Edits to a helical minibinder against a VapC family toxin

Target, a type II toxin-antitoxin system VapC family toxin from Mobiluncus: MPENLLPNPKGPIYVIDNSFLVDYLVNENRPELPPEPGTWIAPDLLQLEFISALRSLILSGAMTEEESLNLLDDFFGISLFLFPTTKEQLLRCLTLSHRFTVYDAAYVVLAREMNATLVTHDLRLAREAEKLVEVFTGE

Starting binder: MSDVREELEEIRDELEDAPDPSEEFERLQEAWDKVNKLYLRARRGDFTDDDFEAIYEFKRELSREAREIILELRRESR

The binder's second and third helices lay across a largely nonpolar target surface formed by strand residues Ile13, Phe81 and Phe83 and helical Met114. Target Pro9 flanked it on one side, and a helix bearing Asp73, Phe76 and Gly77 on the other. Nothing was measured: the structures were predicted, and every change in binding came from a computational model's assessment of them.

1. L62D replaced a third-helix leucine that only grazed target Phe81. The candidate came out far behind the starting design in the prediction. It could not be placed reliably on the target. So light a contact hardly explained this, but a charge here may have disturbed the binder's own helix packing.

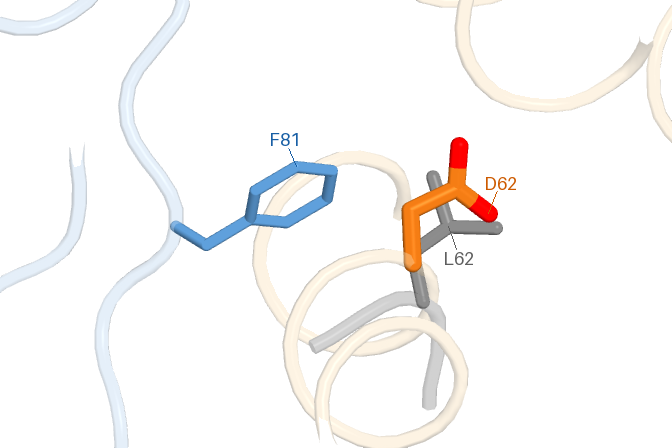
L62D near target Phe81, with the old side chain gray, the new one orange and target residues blue. Dashes in these pictures mark polar contacts in a single prediction; the text follows the consensus of the predictions, so the two can differ.

2. S22K/N36F changed the second helix, where Ser22 rested against target Pro9, and Asn36 touched target Phe76 and Gly77 while hydrogen bonding to the backbone of Phe76 and Ile78. The candidate ranked level with the incumbent and was dropped. Lys22 only brushed the proline, and Phe36 kept the packing without the hydrogen bonds. Binder Lys59 gained a bond to the target Phe76 backbone, perhaps offsetting the losses.

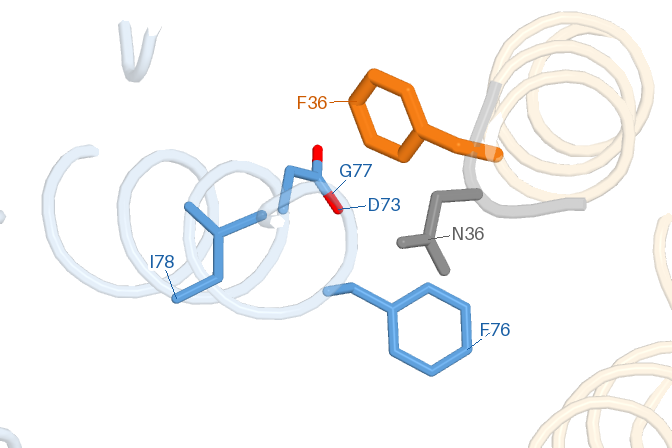
N36F with target Asp73, Phe76, Gly77 and Ile78.

3. R74L removed an arginine near the end of the third helix that contacted target Ile13 and hydrogen bonded to the Gly11 backbone. Predicted binding was essentially unchanged, and the incumbent stayed. Leu74 leaned against target Met114 instead, apparently an even trade of a peripheral polar bond for nonpolar contact.

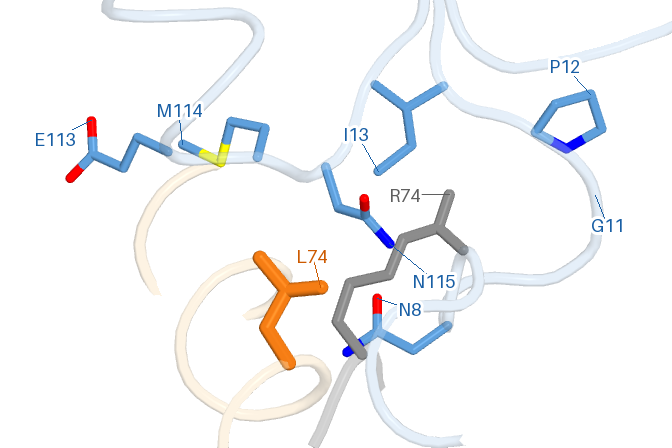
R74L with target Gly11, Ile13 and Met114.

4. L73H altered a binder leucine just within reach of target Pro9. This candidate came out neither ahead nor behind in the prediction and was set aside. His73 lay against target Pro9 and Lys10, while binder Arg74 lost touch with target Ile13. Extra contact with this probably flexible loop seemed to be worth little.

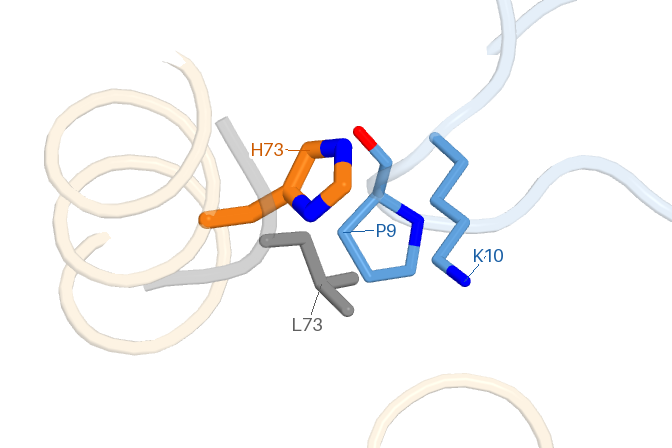
L73H with target Pro9 and Lys10.

5. I70R exchanged a binder isoleucine nestled among target Ile13, Phe83 and Met114. The candidate was expected to be a much weaker binder than the incumbent. No dependable docked arrangement emerged, probably because a long, charged side chain had no good partner in this hydrophobic cluster.

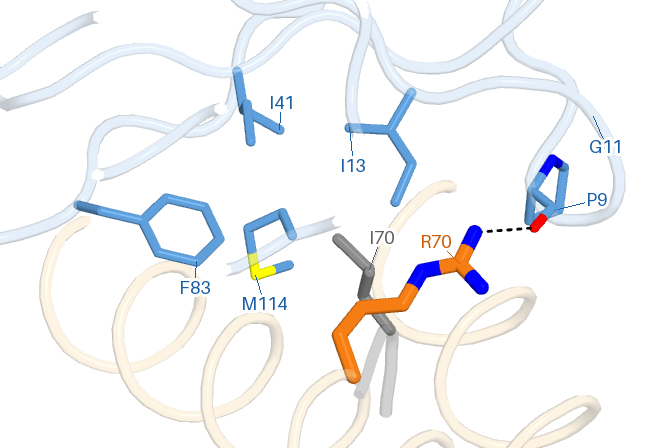
I70R with target Ile13, Phe83 and Met114.

6. W32M replaced a second-helix tryptophan that covered target Ser79, Leu80 and Phe81 and hydrogen bonded to the Leu80 backbone. The candidate ranked far better and became the incumbent. Met32 kept only the Ser79 and Phe81 contacts, but binder Lys59 now bonded to the target Phe76 backbone and binder Ser63 reached target Phe81. The slimmer, flexible side chain may have let the helices settle more comfortably, outweighing the lost hydrogen bond.

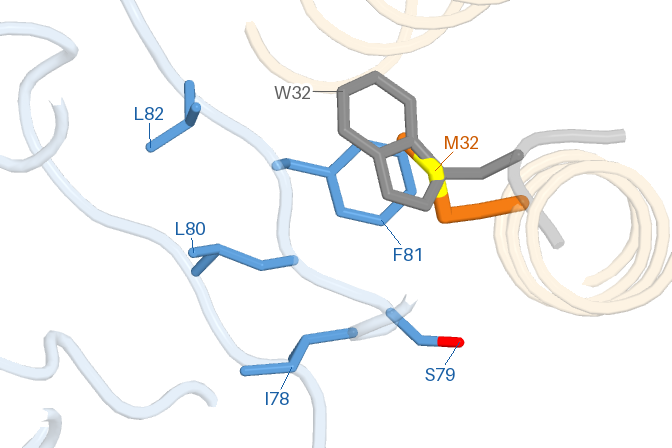
W32M with target Ser79, Leu80 and Phe81.

7. K59V, made on the Met32 design, removed the third-helix lysine that hydrogen bonded to the target Phe76 backbone. It came out behind in the prediction. Val59 held no lasting contact with the target, presumably because it lacked both the reach and the donor group needed for a backbone carbonyl.

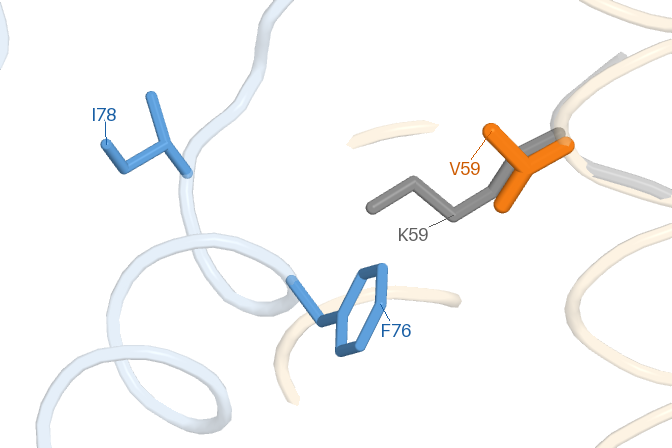
K59V with target Phe76 and Ile78.

8. R43H/L62F changed binder Arg43, which lay against target Asp73 in a salt bridge, and Leu62, at the fringe of target Phe81. The pair ranked far worse than the incumbent. His43 kept contact with the aspartate through a hydrogen bond, Phe62 still only skimmed Phe81, and binder Phe52 lost target Phe76. Weaker charge pairing or crowding by the new ring could have been responsible, and the two were not separated.

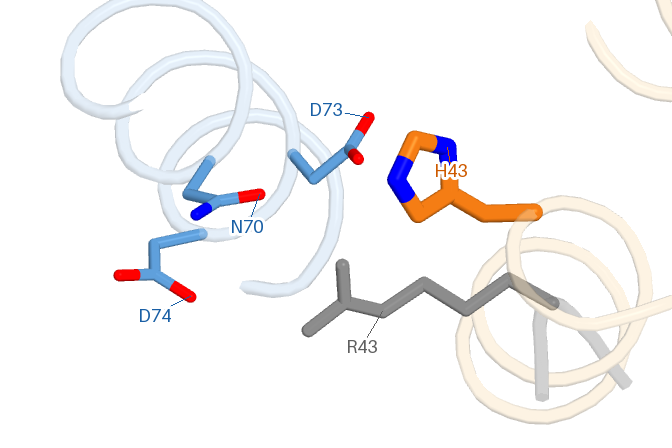
R43H with target Asn70, Asp73 and Asp74.

9. S22G/S63V replaced two binder serines. Ser22 now barely reached target Lys10, while Ser63 sat against target Phe81 and Phe83 and hydrogen bonded to the Leu82 backbone. A much weaker binder was expected. Gly22 made no stable contact, and Val63 touched all three strand residues but lost the bond. Covering a backbone polar group without a partner may have been costly, though glycine could also have loosened the second helix.

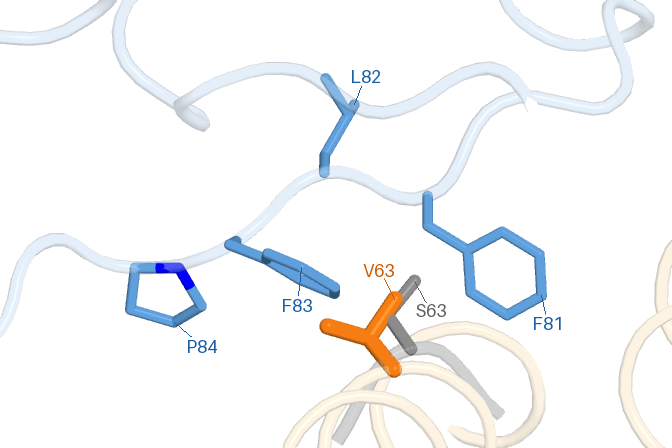
S63V with target Phe81, Leu82 and Phe83.

10. Y39M/F52Y altered two binder aromatics that both contacted target Phe76, with Tyr39 also touching and hydrogen bonding to target Asp73. In the prediction, the candidate fell behind the incumbent. Neither new residue engaged the target consistently. The pair of rings had probably secured this end of the interface, although neither edit was tested alone.

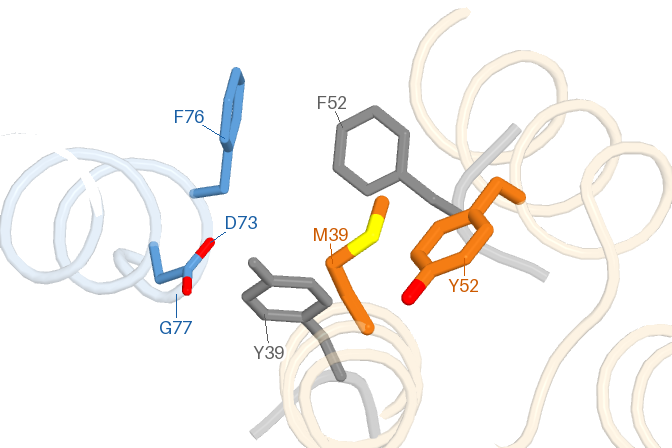
Y39M/F52Y with target Asp73, Phe76 and Gly77.

11. K59Y put an aromatic ring in place of the lysine bonded to the target Phe76 backbone. This candidate ranked far worse. Tyr59 made only glancing contact with Phe76, and binder Tyr39 lost its packing against target Asp73. As with valine, the backbone bond disappeared, and the rigid ring may also have been harder to accommodate.

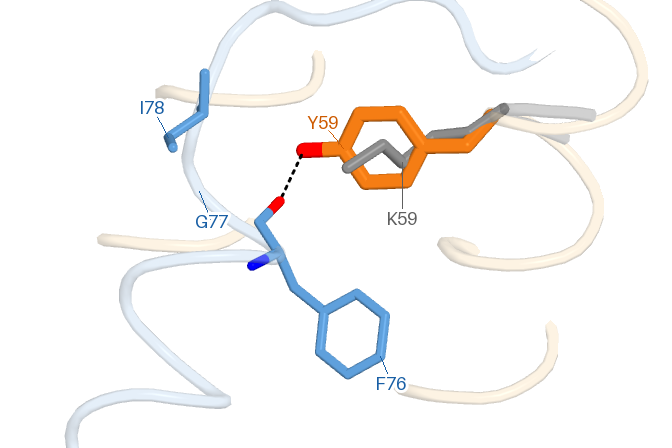
K59Y with target Phe76, Gly77 and Ile78.

12. E26A/I70F changed binder Glu26, which scarcely met target Lys10, and Ile70, seated against target Ile13 and Met114. The candidate was expected to be a weaker binder than the incumbent. Ala26 was out of steady contact. Phe70 kept the isoleucine's partners, but binder Arg67 lost its hydrogen bond to the target Pro84 backbone. The ring may have been too bulky, though a cost from the alanine could not be excluded.

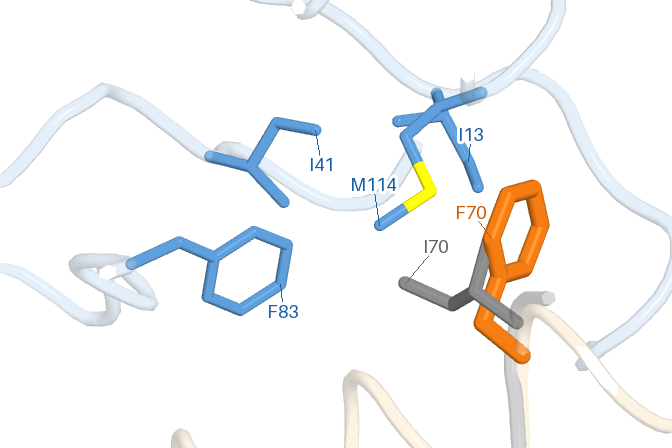
I70F with target Ile13, Ile41, Phe83 and Met114.

13. E26R/N36S edited the same marginal glutamate along with binder Asn36, which now touched target Gly77 and hydrogen bonded to Ser79 and the Ile78 backbone. The candidate came out ahead in the prediction and became the incumbent. Arg26 rested on target Pro9, and Ser36 kept the Gly77 contact and Ile78 bond. Binder Met32 gained target Leu80, and binder Tyr56 gained target Phe76. The arginine's reach or a closer fit around the serine could have helped, so the credit stayed with the pair.

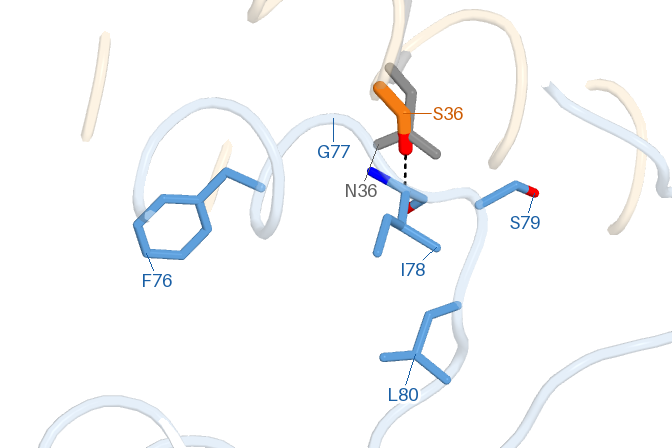
N36S with target Gly77, Ile78 and Ser79.

14. R43Q/K59F, made on the design carrying Arg26, Met32 and Ser36, replaced the arginine paired with target Asp73 and the lysine bonded to the target Phe76 backbone. It ranked worse. The binder shifted, leaving Gln43 faintly touching target Gln47 and Leu48, and Phe59 against target Asp44, Leu82, Phe83 and Pro84. Losing both polar anchors probably allowed the slide, and the new packing did not make up for it.

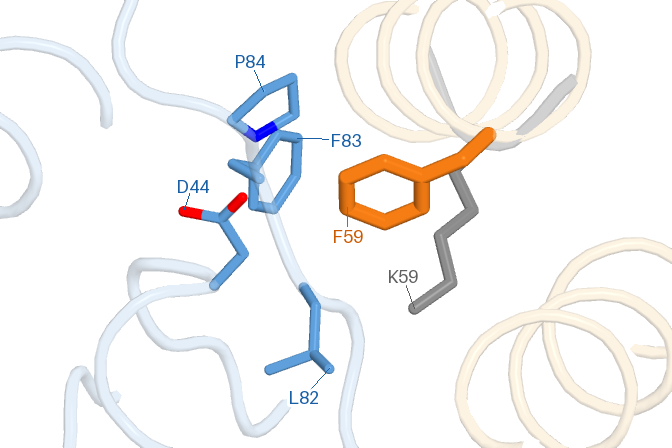
K59F with target Asp44, Leu82, Phe83 and Pro84, the old binder laid onto the new pose.

15. R74L was tried on the newer incumbent, where Arg74 contacted target Glu113 and Met114 and hydrogen bonded to the Glu113 backbone. The ranking barely moved, and the edit was not kept. Leu74 lay against target Met114 and Asn115. Once more, this edge position seemed indifferent to the choice between a polar bond and nonpolar packing.

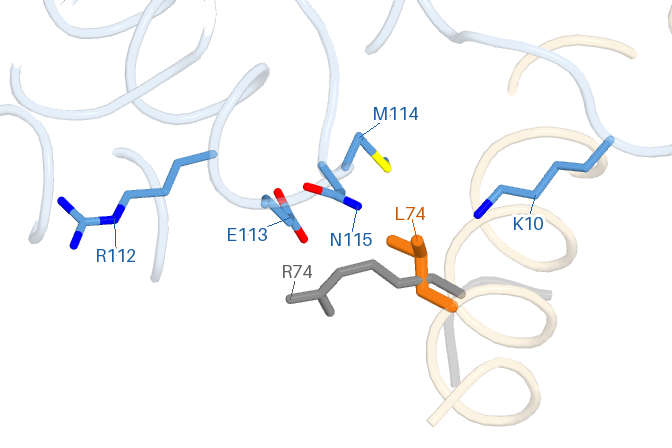
R74L with target Glu113, Met114 and Asn115.

16. S36D replaced the binder serine that touched target Gly77 and hydrogen bonded to the Ile78 backbone. The candidate came out far behind in the prediction. Asp36 kept Gly77 but bonded to the side chain and backbone of target Ser79 instead, and binder Met32 lost target Leu80. Since neutral asparagine, serine and, in a paired edit, phenylalanine had been tolerated, the likely problem was a negative charge close to backbone carbonyls.

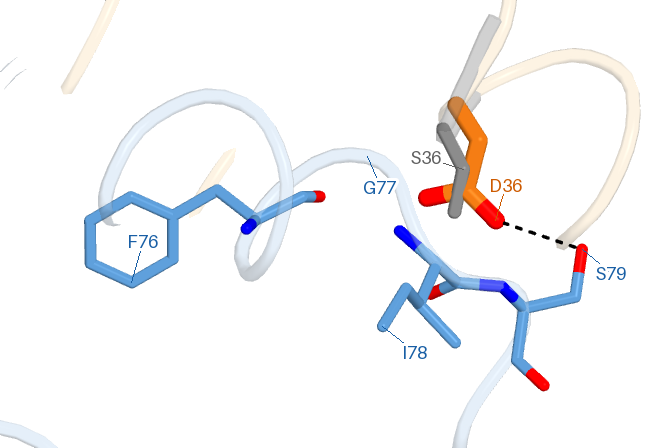
S36D with target Gly77, Ile78 and Ser79.

The best design was candidate 13, carrying E26R/W32M/N36S. It ranked far better than the start and had a confidently predicted interface.

Final binder: MSDVREELEEIRDELEDAPDPSEEFRRLQEAMDKVSKLYLRARRGDFTDDDFEAIYEFKRELSREAREIILELRRESR

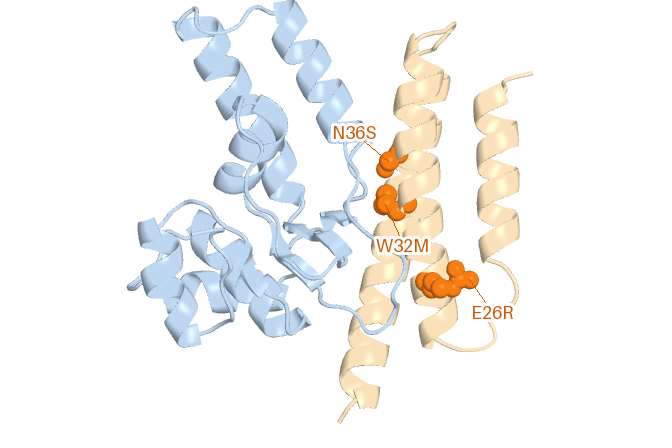
The final complex, with the target pale blue, the binder pale orange and side chains that differ from the start as orange spheres.

The predictions favored a hydrophobic center with closely fitted side chains. At binder position 32, flexible methionine suited target Ser79 to Phe81 much better than tryptophan. Position 70 did best with isoleucine against target Ile13 and Met114, and position 62 with leucine, despite its slight target contact.

Around that center, they favored polar groups that met the target backbone: lysine at binder position 59 for Phe76, and a neutral residue at 36, where serine bonded to Ile78 and did best together with Arg26. Paired edits also supported keeping binder Ser63 for the target Leu82 backbone, Arg43 for target Asp73, and Tyr39 and Phe52 around target Phe76. Binder positions 73 and 74 accepted the edits tried without benefit.

The predictions argued against aspartate at binder positions 36 and 62, arginine at 70, and trading Lys59 for a branched or aromatic side chain.